# Shaping a nanobody against a DUF2533 protein

The target is a DUF2533 domain-containing protein from Bacillaceae. Its binding site spans helices and adjoining loops, with a mix of nonpolar and charged side chains.

Target sequence: MSNVHEAISQHSKKQHNHIQSFLRLEAKRESFIEEAIQLCVNSLPFDVDKINQVTKQMNHLATEGIVPTRKLVTTDMVLEFVKRKYHK

Starting nanobody (VHH): QWQLVESGGGLVQAGGSLRLSCTASGFTFGVYAGGWYRQTAGNEREWVAFININGKIAYADSVKGRFTISRDNAKNTVYLQMNSLKPEDTAVYYCAALVVVGDDPFEIFGMYWGQGTPVTVSS

All structures and binding changes here are computed, and none is confirmed by experiment. Residues are numbered sequentially along each chain, without an antibody numbering scheme. Each design changes the parent sequence, meaning the best nanobody so far.

## CDR3 and the target helices

What does Phe109Gln do in the nanobody's CDR3 loop?

Prediction: It is expected to reduce affinity sharply. Phe109 lies against target Phe22, Glu26, Pro68 and Arg70, and its backbone hydrogen-bonds to Glu26. With glutamine, no reliable binding arrangement emerges, suggesting that this site needs a nonpolar side chain.

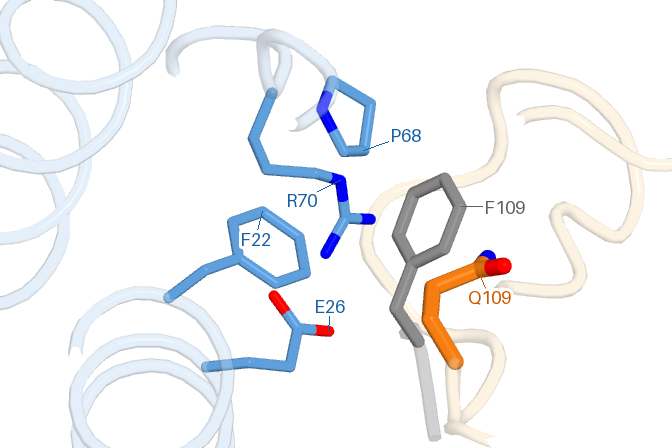
Phe109Gln beside target Phe22, Glu26, Pro68 and Arg70, with the old side chain gray, the new one orange and target residues blue. Only one of the repeated predictions is pictured each time, with dashes for its possible hydrogen bonds; a bond that most other predictions lack is treated as absent in the text.

How do Phe106Glu, Ile108Arg, Phe109Tyr and Met111Glu fare together?

Prediction: This design is far less likely to bind, by the model, and cannot be placed with confidence. In the parent sequence, Phe106 meets a hydrophobic patch of target Ile33, Ile37, Val73, Met77 and Phe81, while Ile108 touches target Glu26 and Glu30, and Met111 touches target Leu23. Introducing three charges probably disrupts this packing, though no single change can be blamed.

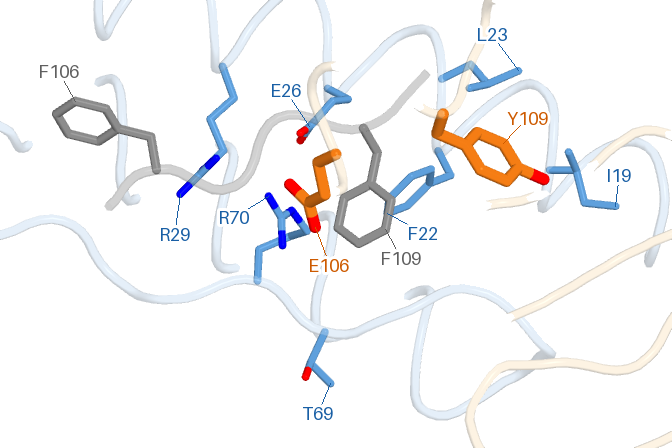
Phe106Glu and Phe109Tyr laid onto the parent's pose, with target residues including Phe22, Glu26, Arg29 and Arg70.

What follows from Pro105Ile in CDR3?

Prediction: The change is predicted to boost binding. Proline only grazes the target, whereas isoleucine rests against target Met77, Glu80, Phe81 and Arg84. The added packing seems to outweigh a lost hydrogen bond between the backbone of binder Phe106 and target Arg29. Ile105 joins the parent sequence.

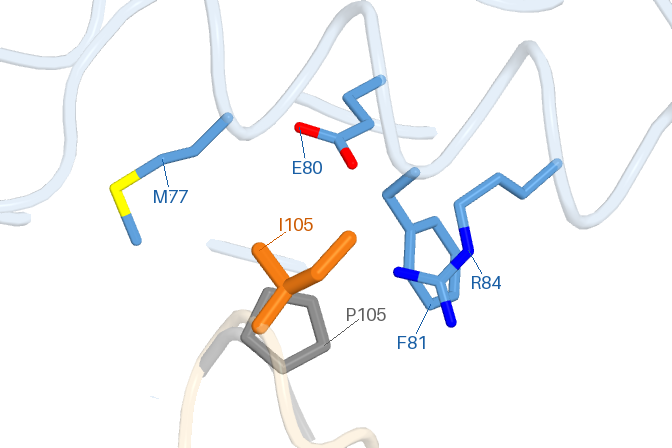
Pro105Ile beside target Met77, Glu80, Phe81 and Arg84.

What does Phe106Glu do alone?

Prediction: It is predicted to destabilize the complex severely. The parent's ring covers the hydrophobic patch, now including target Val78, but the glutamate design finds no convincing fit. Burying a carboxylate there would probably cost hydration with little in return.

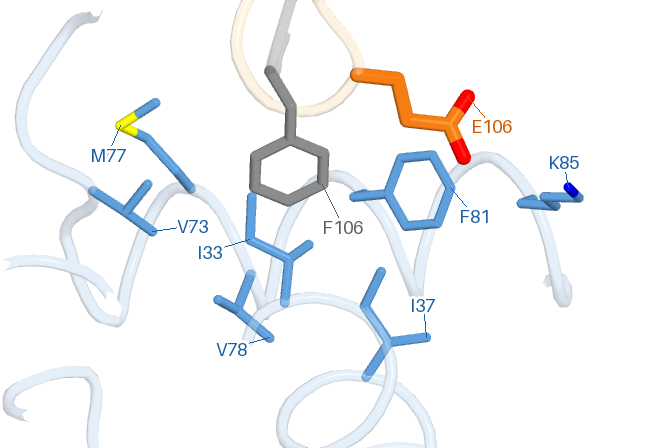
Phe106Glu near target Ile33, Ile37, Val73, Met77 and Phe81.

What happens when CDR2's Ala58Ser accompanies Phe106Trp, Phe109Arg and Met111Ile?

Prediction: Together they are expected to reduce affinity greatly. Ala58 only brushes target Gln15 and Ile66, while the other three positions make firm contacts. Tryptophan may crowd the hydrophobic patch, and arginine brings positive charge near target Arg70, but the effects are not separated and the bound structure is uncertain.

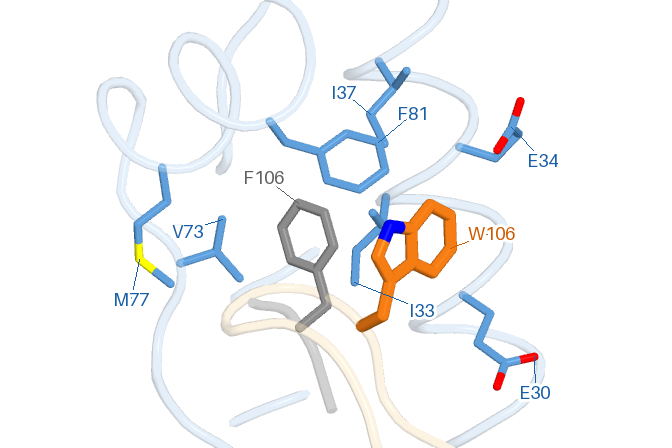
Phe106Trp near target Ile33, Glu34, Ile37, Met77 and Phe81.

How does Ile105Gly compare with the parent sequence?

Prediction: It is predicted to diminish binding. Lacking a side chain, glycine gives up target Glu80 and Phe81 and scarcely reaches Met77 and Arg84. Binder Glu107 also loses a salt bridge to target Lys71, and binder Ile108 leaves target Glu26, perhaps because the loop loosens.

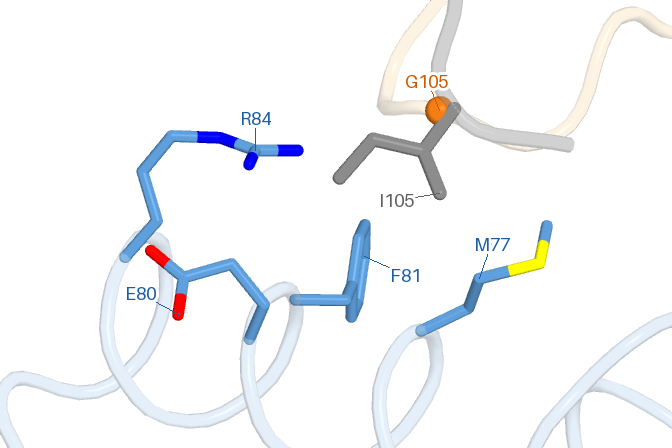
Ile105Gly beside target Met77, Glu80, Phe81 and Arg84.

## Around target Phe22 and Pro68

What does Leu98Phe do at the base of CDR3?

Prediction: By the model, the design is much less likely to bind. Leucine sits against target Phe22 and Pro68, whereas phenylalanine yields no dependable pose. Both are hydrophobic, so the ring's size or shape is the likely problem.

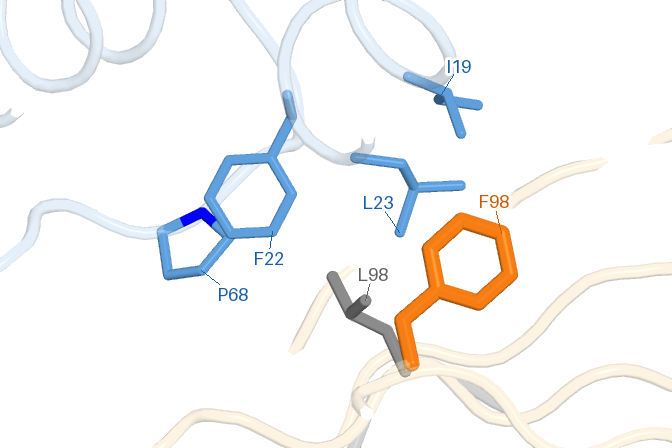
Leu98Phe laid onto the parent's pose, near target Ile19, Phe22, Leu23 and Pro68.

And Leu98Trp?

Prediction: It is predicted to diminish binding drastically. No credible arrangement replaces leucine's fit against target Phe22 and Pro68. The two aromatic changes together suggest a tight space.

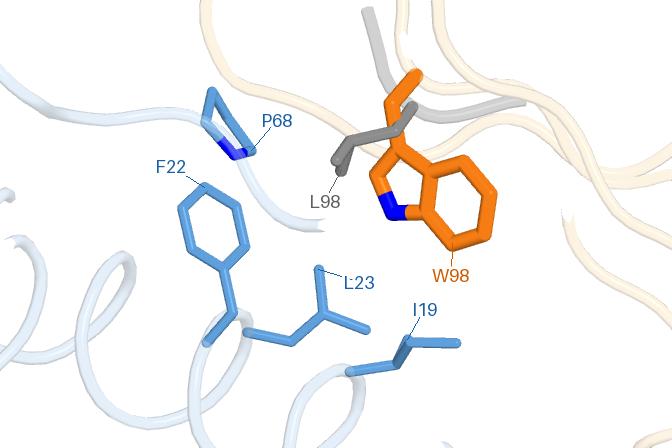
Leu98Trp laid onto the parent's pose, near target Ile19, Phe22, Leu23 and Pro68.

What is the effect of Phe109Ile?

Prediction: It is expected to enhance affinity. Isoleucine keeps the same target partners and the backbone hydrogen bond to Glu26, so local contacts do not explain the gain. In the binder's framework, Tyr37 gains a hydrogen bond to target His16 and Trp47 a backbone hydrogen bond to target Ser12, although binder Tyr32, Trp47 and Leu98 lose some packing. This design becomes the parent sequence.

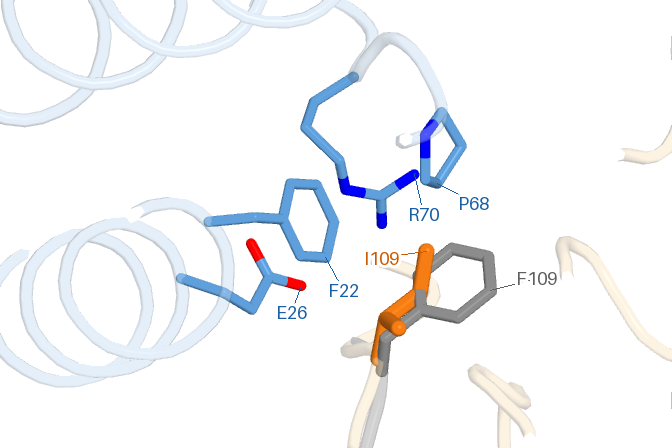
Phe109Ile beside target Phe22, Glu26, Pro68 and Arg70.

## The hydrophobic patch and its surroundings

How does Phe106Leu fare?

Prediction: It is predicted to destabilize the complex markedly. Leucine keeps target Ile37 and Phe81 and picks up Glu34, but loses Ile33, Val73, Met77 and Val78. Binder Lys56 also loses its hydrogen bond to the backbone of target Gly65. The smaller side chain apparently cannot span the patch.

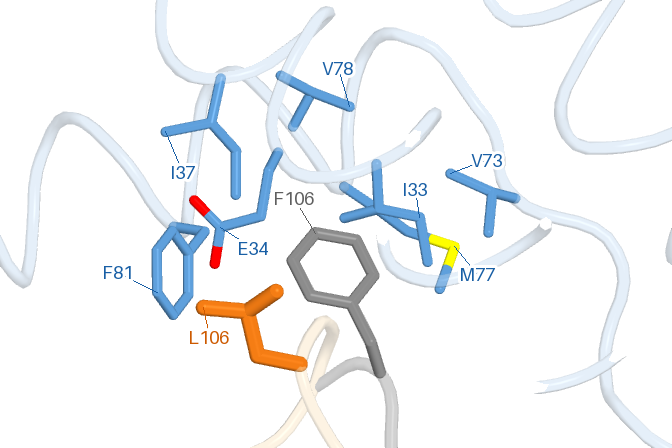
Phe106Leu with target Ile33, Glu34, Ile37, Val73, Met77, Val78 and Phe81.

What comes of combining Lys56Thr and Ala58Ser in CDR2 with Gly102Lys and Ile109Phe in CDR3?

Prediction: The combination is predicted to stabilize the complex. Where Gly102 has no steady contact, lysine forms a salt bridge with target Glu30. Thr56 gives up the bond to target Gly65, Ser58 stays peripheral, and Phe109 keeps isoleucine's partners. The salt bridge is a plausible contributor, but no design isolates it. All four changes enter the parent sequence.

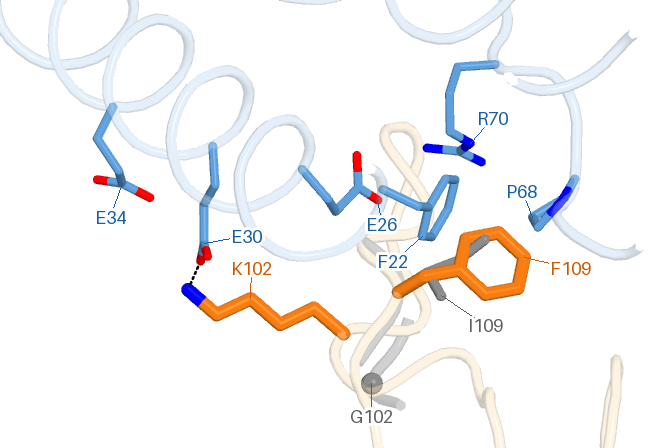
Ile109Phe and Gly102Lys with target Phe22, Glu26, Glu30, Glu34, Pro68 and Arg70.

What does Phe106Tyr do?

Prediction: It is expected to reduce affinity steeply. Tyrosine retains target Ile33, Ile37 and Phe81 but loses Val73, Met77 and Val78. Its hydroxyl, both polar and additional bulk, probably keeps the ring from seating fully.

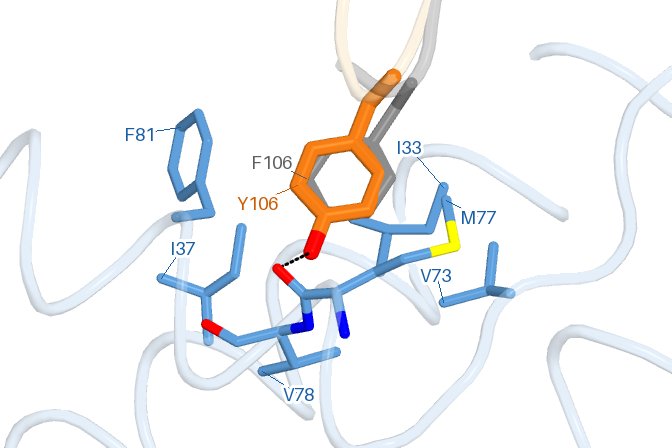
Phe106Tyr with target Ile33, Ile37, Val73, Met77, Val78 and Phe81.

What about Phe109Tyr?

Prediction: Predicted binding is about the same. Tyrosine preserves the contacts with target Phe22, Glu26, Pro68 and Arg70, although binder Leu98 loses target Val67 and binder Ile105 loses target Phe81. This partly polar site seems to accept a hydroxyl provided the ring remains. The parent sequence keeps Phe109.

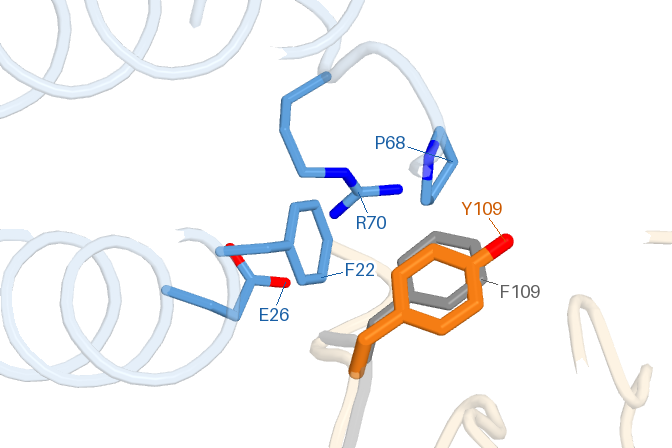
Phe109Tyr beside target Phe22, Glu26, Pro68 and Arg70.

## Across the CDR loops

How do Tyr32His, Asn52Asp, Leu98Lys and Phe106Asn act together?

Prediction: The model makes this design far less likely to bind and gives it no trustworthy placement. In the parent sequence, CDR1's Tyr32 and CDR3's Leu98 touch target Val67 and Pro68, while CDR2's Asn52 hydrogen-bonds to the backbone of target Ile66. Polar replacements probably suit these largely nonpolar surfaces poorly. Losing Phe106 might suffice, but its share is unknown.

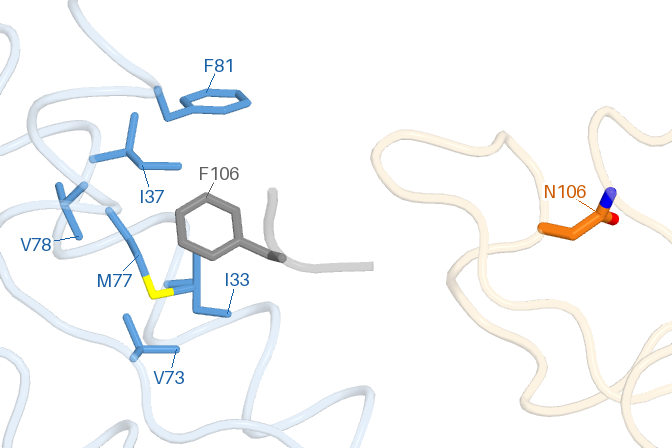
Phe106Asn laid onto the parent's pose, with target Ile33, Ile37, Val73, Met77, Val78 and Phe81.

What does Gly110Tyr do in CDR3?

Prediction: It is predicted to diminish binding strongly. Glycine skims target Leu23, whereas tyrosine touches and hydrogen-bonds to target Glu30. Meanwhile binder Lys102 loses its salt bridge to that glutamate. Tyrosine may displace a better partner, or the loop may need glycine's flexibility.

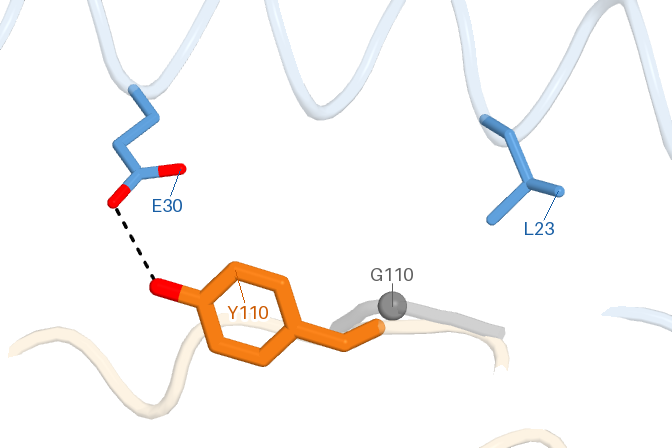
Gly110Tyr near target Leu23 and Glu30.

How does Phe109Lys fare?

Prediction: Lysine is predicted to destabilize the complex greatly. The ring's fit against target Phe22 and Pro68 gives way to an unresolved pose. Although target Glu26 offers an opposite charge, lysine, like glutamine, presumably lacks the nonpolar bulk needed here.

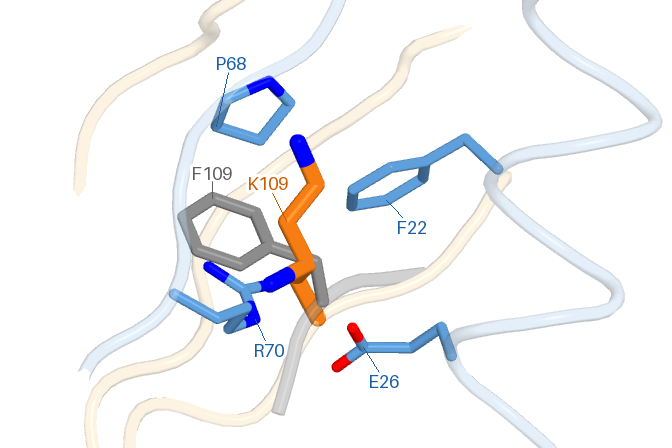
Phe109Lys beside target Phe22, Glu26, Pro68 and Arg70.

What follows from Ile105Val?

Prediction: Affinity is expected to stay roughly level. The shorter valine loses target Phe81 but keeps Met77, suggesting that a small branched side chain is enough. The parent sequence retains Ile105.

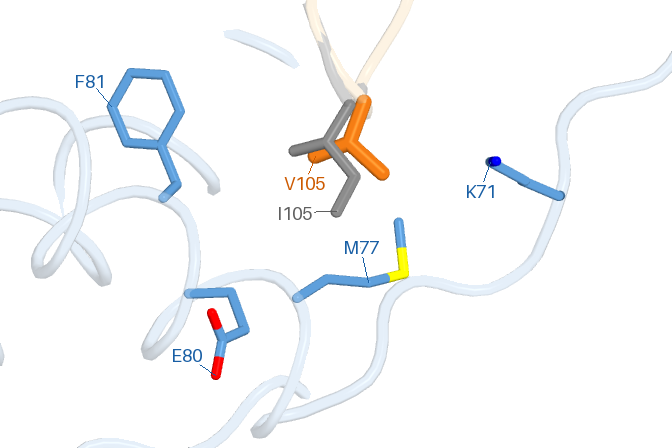
Ile105Val near target Lys71, Met77, Glu80 and Phe81.

## The whole interface

The best design carries Lys56Thr, Ala58Ser, Gly102Lys and Pro105Ile. By the model, it is far more likely to bind than the starting nanobody, and its interface is predicted with moderate confidence.

Best sequence: QWQLVESGGGLVQAGGSLRLSCTASGFTFGVYAGGWYRQTAGNEREWVAFININGTISYADSVKGRFTISRDNAKNTVYLQMNSLKPEDTAVYYCAALVVVKDDIFEIFGMYWGQGTPVTVSS

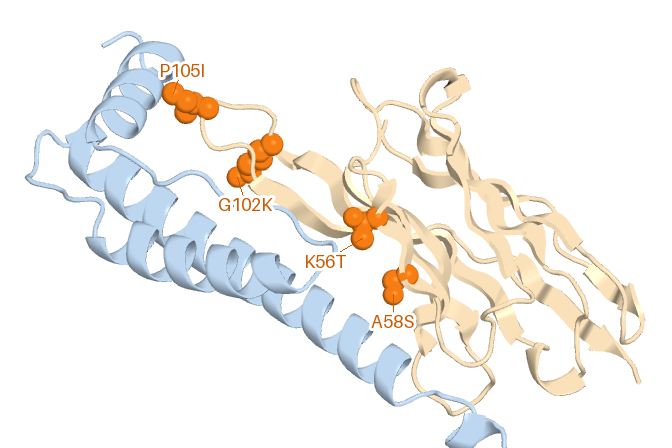
The final complex, with the target pale blue, the binder pale orange and side chains that differ from the start as orange spheres.

The predictions favor an interface carried by CDR3. Binder position 106 needs phenylalanine across the hydrophobic patch, where leucine, tyrosine and glutamate all fare much worse. Position 109 needs nonpolar bulk against target Phe22 and Pro68: tyrosine matches phenylalanine, and isoleucine outperforms it as a single change. Position 98 favors leucine, and position 105 a branched isoleucine or valine reaching target Met77. Lysine at 102, paired with target Glu30, may help, though its evidence comes from a combined change.

The predictions advise against aromatic rings at binder position 98, glycine or proline at 105, glutamine or lysine at 109, and tyrosine in place of Gly110.